Scientist: The target is a Bacillus proteinase inhibitor I42 chagasin domain-containing protein.

Target sequence: MSHSQPLLILTQKDHGKIIPLHIGQVFSIQLIENPTTGYRWTVCTIPEVHLLTEKFQSYSISEEAIGHTGIRLFQFQVIHTGIHELQFKHWREWQGEASIIEKFQVCLHII

Starting nanobody, numbered sequentially along the chain: QVQLQESGGGLVQAGGSLRLSCAASGSTSSIEHTGWYRQAPGKEREFVAAITRGGRTTYRDSVKGRFTISRDNAKNTVYLQMNSLKPEDTAVYYCAAVTDIGGRIDVYWGQGTQVTVSS

Computed backbone of the complex, before any changes:
Amino acid sequence: MSHSQPLLILTQKDHGKIIPLHIGQVFSIQLIENPTTGYRWTVCTIPEVHLLTEKFQSYSISEEAIGHTGIRLFQFQVIHTGIHELQFKHWREWQGEASIIEKFQVCLHII
Amino acid sequence: QVQLQESGGGLVQAGGSLRLSCAASGSTSSIEHTGWYRQAPGKEREFVAAITRGGRTTYRDSVKGRFTISRDNAKNTVYLQMNSLKPEDTAVYYCAAVTDIGGRIDVYWGQGTQVTVSS
């Protein structure tokens, strides 16, 4: 069966939403980050999805723009049916949970 | 289309219990998932628990062991048994249903029922 749907892209605006998905569907989570602060977004992995890609994309095109704000991009493929919260922490991982400055989550409903 | 009606909310002391009901009507045979979400004043809506057509259940970590989701297919009703309630559980609780008709997935919401847990 051919899929004609565009890539589903989620951002901070989608926090707390129900996200219905099918097995095999690829989707992206894109979160604002400034990595020069030492704060990074990390995902709490779940068995229903497989992480395909994690990367940072700076907003700046200038070669002199070091440590600028940009997008931490996560791309996943859905591999099992079920219902699970997909959770992200914006923190300095080496400083533990007390360092969390922001959380992002969506509830995946996979059919 | 699917319509959802929550009931069973109310005021209860900490440590108490409540049972929420979500009665579904309309195209109920298309429901694949039913779940409970909650929203406290000044906070964003958050997942609580859900159940699939096949009976698999999922819970938010903070409610595991205290809340139980179940389903009565004959009544098209999903229940949330909430035990050992805490003031932090105070919120409007919403039922949601995810339907699948020929590959089209839709999400339907109820109107919500207030749960208030006093200390």
């Amino acid at each position: 069966m051919s899929h004609s749907q565009p890539l589903l892209i989620l951002t901070q605006k989608d926090h707390g939403k129900i996200i219905p998905l099918h097995i095999g569907q690829v989707f992206s989570i894109q979160l604002i980050e400034n990595p020069t602060t030492g704060y990074r977004w990390t995902v709490c992995t779940i068995p229903e999805v497989h992480l395909l890609t994690e990367k940072f994309q700076s907003y700046s095109i200038s070669e002199e723009a070091i440590g600028h704000t940009g997008i931490r991009l996560f791309q996943f493929q859905v591999i099992h049916t079920g219902i699970h919260e997909l959770q992200f922490k914006h923190w300095r991982e080496w400083q533990g949970e007390a360092s969390i400055i922001e959380k992002f989550q969506v509830c995946l409903h996979i059919i | 289309q699917v319509q959802l009606q929550e009931s069973g909310g109310g005021l209860v002391q900490a440590g108490g219990s409540l049972r929420l009901s979500c009665a579904a009507s309309g195209s109920t045979s298309s429901i694949e998932h039913t779940g409970w979400y909650r929203q406290a004043p000044g906070k964003e809506r958050e997942f609580v628990a859900a159940i699939t057509r096949g009976g698999r259940t999922t819970y938010r970590d903070s409610v595991k062991g205290r809340f139980t989701i179940s389903r009565d297919n004959a009544k098209n009703t999903v229940y949330l048994q909430m035990n050992s309630l805490k003031p932090e559980d105070t919120a409007v609780y919403y039922c949601a249903a995810v339907t699948d008709i020929g590959g089209r997935i839709d999400v339907y919401w109820g109107q919500g029922t207030q749960v208030t847990v006093s200390s």

Colleague: The structures and binding effects are all computed, not measured, and may be mistaken.

Scientist: Is the nanobody's V107F variant expected to keep, gain or lose binding?

Colleague: Likely to lose binding. In CDR3, V107 rests against target I18 and P20. With phenylalanine there is no reliable pose, so crowding by the ring is only a guess.

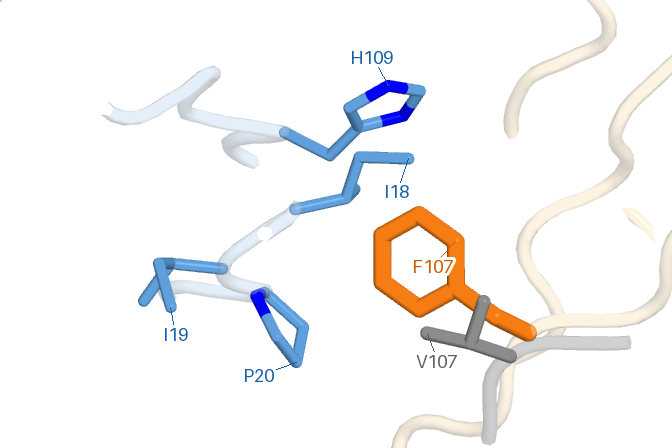
V107F, with the old side chain gray, the new one orange, and target I18, I19, P20 and H109 blue. Each close-up shows one of several predicted models, with close polar atoms joined by dashes; the description keeps to bonds found in a majority of the models.

Scientist: What's the likely effect of A50M?

Colleague: Likely a loss in binding. The small A50 in CDR2 touches target I83. Methionine may need more room, though its placement is uncertain. The starting design remains the running best.

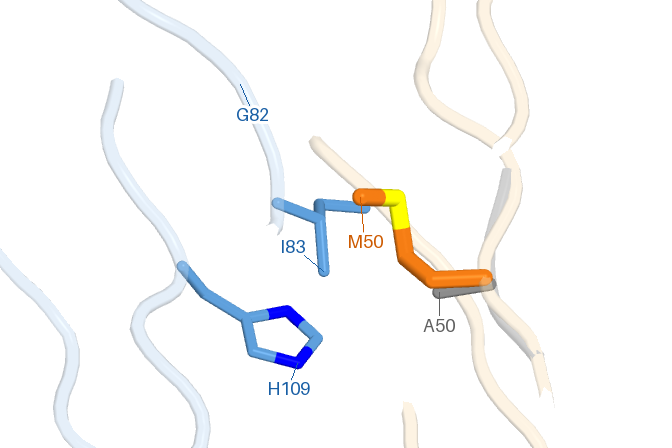
A50M laid onto the earlier design's pose, with target G82, I83 and H109.

Scientist: Would you classify I105L as affinity-enhancing, affinity-reducing or neutral?

Colleague: Predicted to be strongly affinity-enhancing, and it becomes the running best. This CDR3 side chain keeps target P20 and H22 and trades I111 for L21. Elsewhere, binder H33 picks up target I111, while binder T52 loses its packing and T58 its hydrogen bond with target I83. Leucine branches farther from the backbone than isoleucine, which may fit this strand better.

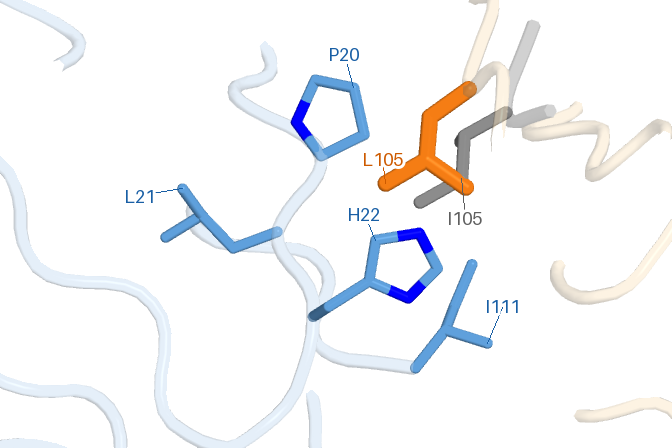
I105L with target P20, L21, H22 and I111.

Scientist: With L105 in place, should I expect H33W to leave binding intact, or change it?

Colleague: Expect a change, much for the worse. In CDR1, H33 lies against target I83, H109, I110 and I111 and hydrogen-bonds to H109. Tryptophan reaches target G82 but gives up H109 and I110, and binder F47 loses target E85 and C107. The larger ring probably disturbs the fit beyond its own site.

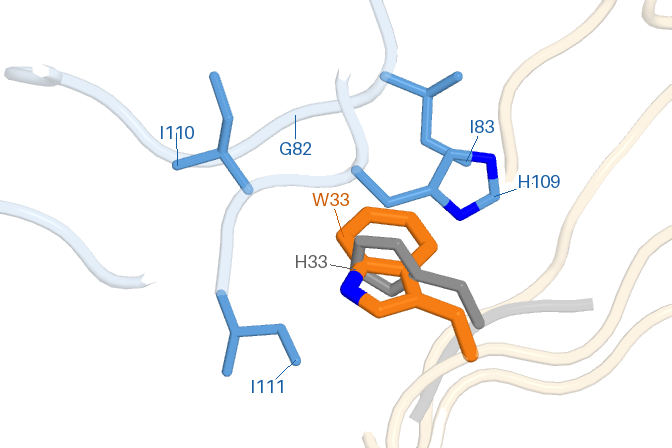
H33W with target G82, I83, H109, I110 and I111.

Scientist: Would D100Y help or hurt the interaction?

Colleague: It is predicted to hurt a lot. D100 in CDR3 only grazes target H22 and I111, and tyrosine just brushes I111. Such faint contacts don't explain so large a loss.

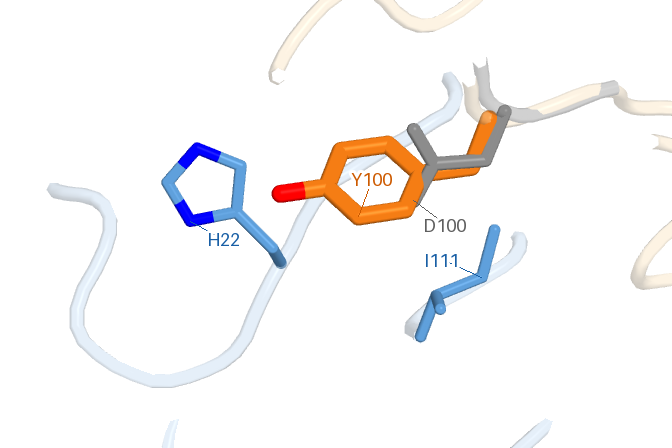
D100Y with target H22 and I111.

Scientist: What's D100G likely to do to binding?

Colleague: Likely diminish it. Aspartate's light touch on target H22 and I111 gives way to no lasting contact. Since both enlarging and removing the side chain cost something, its charge or its influence on loop shape may matter.

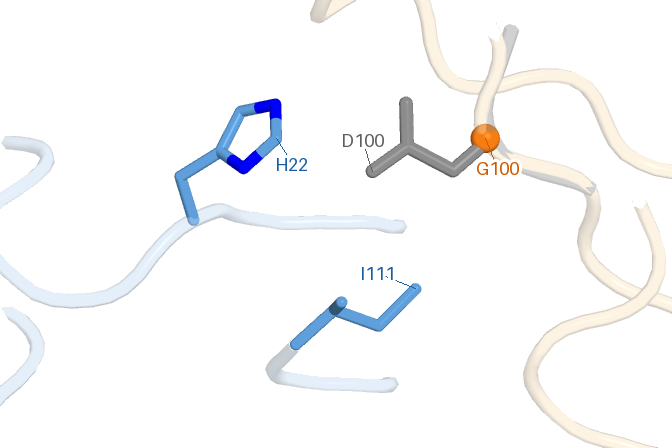
D100G with target H22 and I111.

Scientist: Is L105T expected to keep, gain or lose binding?

Colleague: Likely to keep it at about the same level, so L105 stays. Threonine holds target P20 but not L21 or H22. Binder V98 gains target P20, while binder H33 loses target I111. Leucine's broader contacts therefore seem not to be essential.

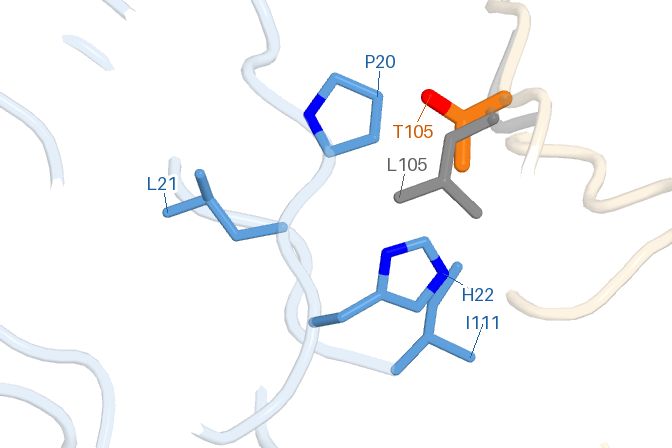
L105T with target P20, L21, H22 and I111.

Scientist: What's the likely effect of A50M now that the running best has L105?

Colleague: Likely a large loss in binding. Methionine meets target I83 just as alanine does, but framework residue F47 loses target E85. The extra length finds no new partner and may displace its neighbour.

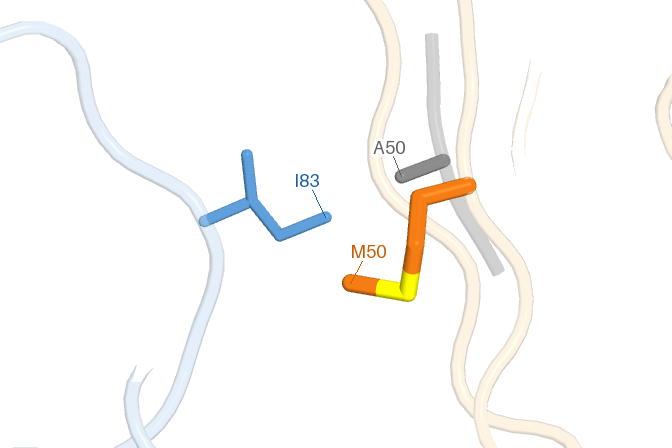
A50M with target I83.

Scientist: How would you classify L105W for affinity?

Colleague: Strongly affinity-reducing, by prediction. Leucine lies along target P20, L21 and H22, whereas the tryptophan variant cannot be placed with confidence. The indole may be too bulky, but there are no contacts to confirm that.

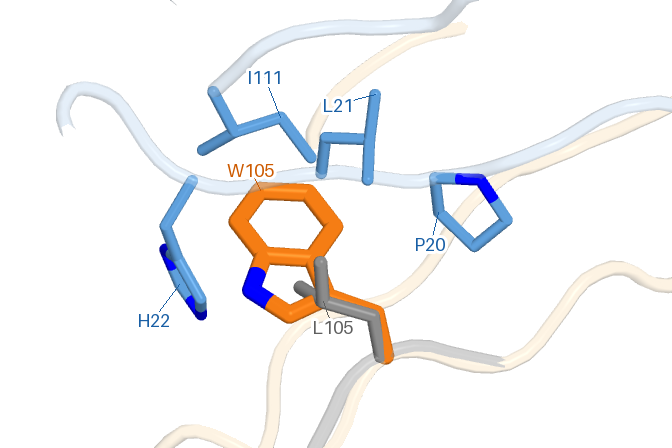
L105W laid onto the earlier design's pose, with target P20, L21, H22 and I111.

Scientist: Should I expect L105V to leave binding intact?

Colleague: No, expect it to be far worse. Valine keeps target P20 and exchanges L21 and H22 for I111, while binder T52 and T58 recover their earlier interactions with target I83. This resembles the starting isoleucine's arrangement, which may be less favorable. Branching alone can't explain it, since similarly shaped threonine is tolerated.

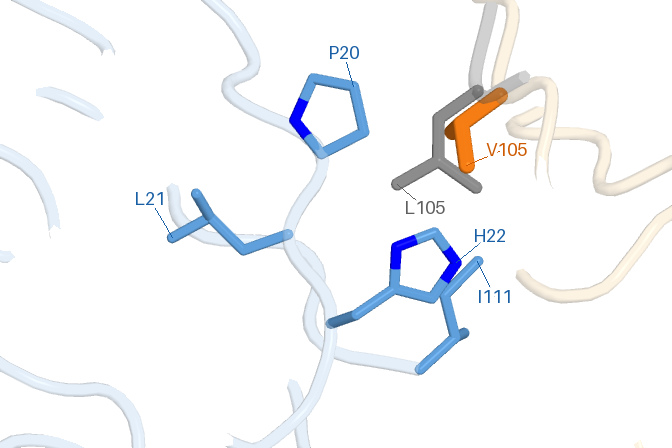
L105V with target P20, L21, H22 and I111.

Scientist: Would T58Y help or hurt?

Colleague: Help, according to the prediction, and it joins I105L in the running best. T58 in CDR2 hardly reaches target I83, whereas tyrosine covers both G82 and I83. Glycine has no side chain, so it plausibly leaves a flat surface for the ring.

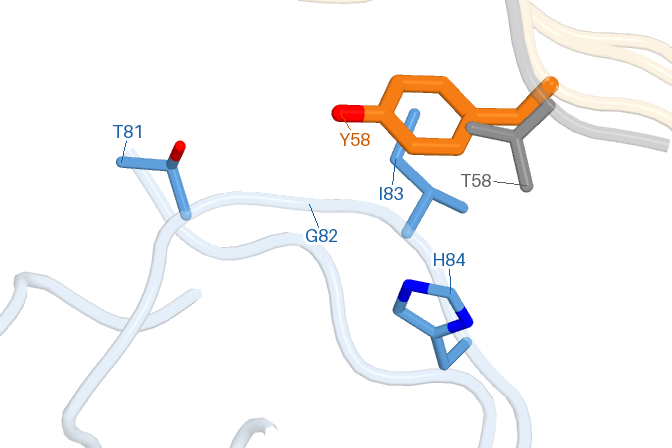
T58Y with target T81, G82, I83 and H84.

Scientist: What's D100F likely to do to binding?

Colleague: Likely diminish it sharply. Phenylalanine presses against target H22, which aspartate only skims, but the hydrogen bond from binder G103's backbone to H22 disappears. With the tyrosine and glycine results, this suggests the loop works better with a small polar side chain here.

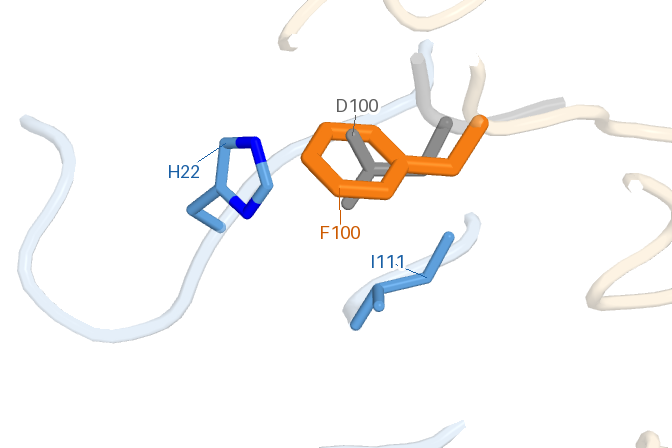
D100F with target H22 and I111.

Scientist: Is Y58L expected to keep, gain or lose binding?

Colleague: Likely to lose a great deal. Leucine stays on target I83 but contacts H84 instead of G82. Hydrophobicity alone seems no substitute for the flat ring.

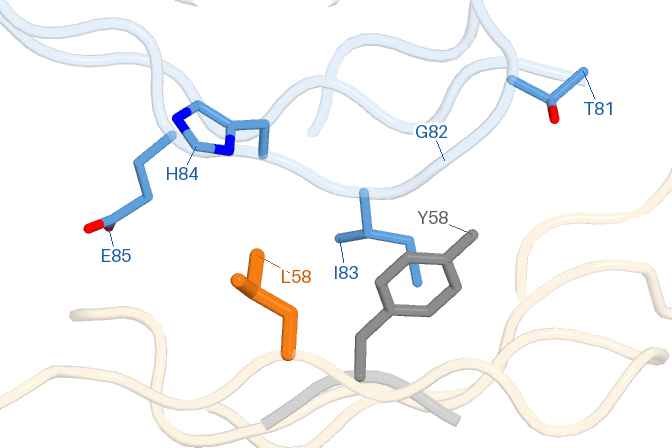
Y58L with target T81, G82, I83, H84 and E85.

Scientist: And the likely effect of Y58N?

Colleague: Likely a loss in binding. Asparagine touches target I83 and hydrogen-bonds to its backbone, but leaves G82. Binder T52 also regains target I83, and binder R56 bonds to the backbone of target T81. These gains apparently don't repay losing the ring, perhaps because polar groups must shed water to pair up.

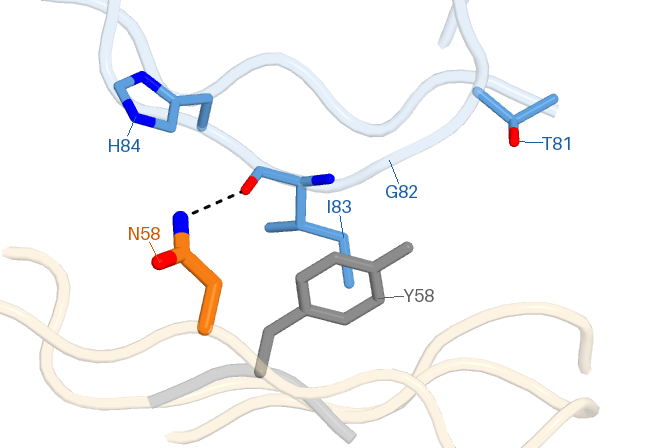
Y58N with target T81, G82, I83 and H84.

Scientist: Is V98K affinity-enhancing, affinity-reducing or neutral?

Colleague: Predicted to be strongly affinity-reducing. V98 in CDR3 sits against target H109, and the lysine variant has no dependable pose. Burying a long, charged side chain could be the problem, but that is conjecture.

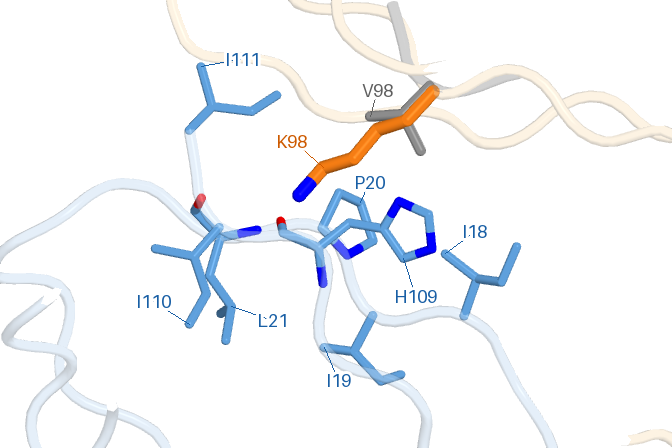
V98K laid onto the earlier design's pose, with target I18 to L21 and H109 to I111.

Scientist: Should I expect H33I to leave binding intact, or change it?

Colleague: Expect a change for the worse. Isoleucine still touches target I83 and H109, but loses I111 and the hydrogen bond to H109. Target H22 also switches hydrogen-bond partners, from binder G103 to D100. Both replacements for binder H33 lose the bond to target H109, which suggests it matters.

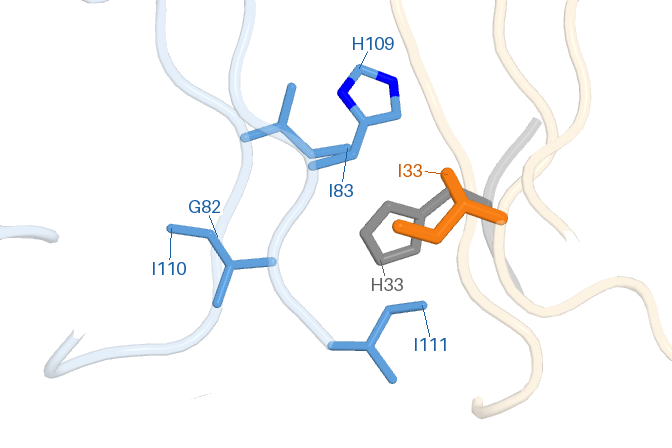
H33I with target G82, I83, H109, I110 and I111.

Scientist: Would A96I help or hurt the interaction?

Colleague: It is predicted to help, and it enters the running best. At the base of CDR3, alanine scarcely meets target I18, while isoleucine settles against it. It probably fills out the hydrophobic cluster that binder Y37, V107 and W109 form around that residue.

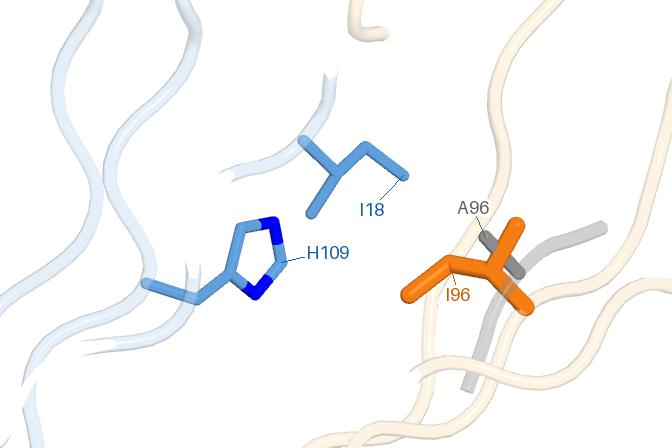
A96I with target I18 and H109.

Scientist: Which design is best overall?

Colleague: T58Y/A96I/I105L, which has a confidently modelled interface and is predicted to bind far better than the start.

Final sequence: QVQLQESGGGLVQAGGSLRLSCAASGSTSSIEHTGWYRQAPGKEREFVAAITRGGRTYYRDSVKGRFTISRDNAKNTVYLQMNSLKPEDTAVYYCIAVTDIGGRLDVYWGQGTQVTVSS

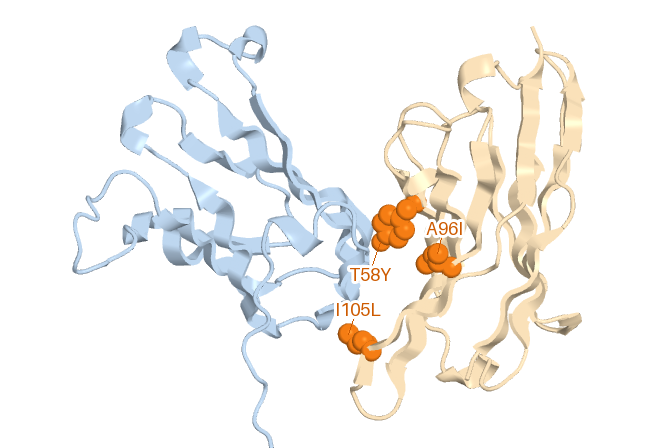
The whole final complex, with the target pale blue, the binder pale orange and the side chains that differ from the start as orange spheres.

Scientist: What does this target want from a binder?

Colleague: The predictions favor closely fitted packing across its strands. Target I18 and P20 take nonpolar contacts: binder I96, Y37 and W109 on the former, L105 on the latter, and V107 on both. Leucine suits position 105, though threonine does about as well. Target G82 and I83 favor a flat tyrosine ring at binder position 58, with binder F47 covering target I83 and C107.

They also favor keeping the polar partners. Binder H33 and Y37 hydrogen-bond to target H109, with nonpolar binder V98 alongside. Binder E44 bonds to target H15, and in the final model binder D100 bonds to target H22.

In the binder, the predictions argue against large aromatics at 33, 100, 105 and 107, methionine at 50 and lysine at 98. They also disfavor isoleucine at 33, valine or isoleucine at 105, glycine at 100, and trading the ring at 58 for leucine or asparagine. Added bulk is favored only at 58 and 96, where a short side chain falls just shy of a target isoleucine.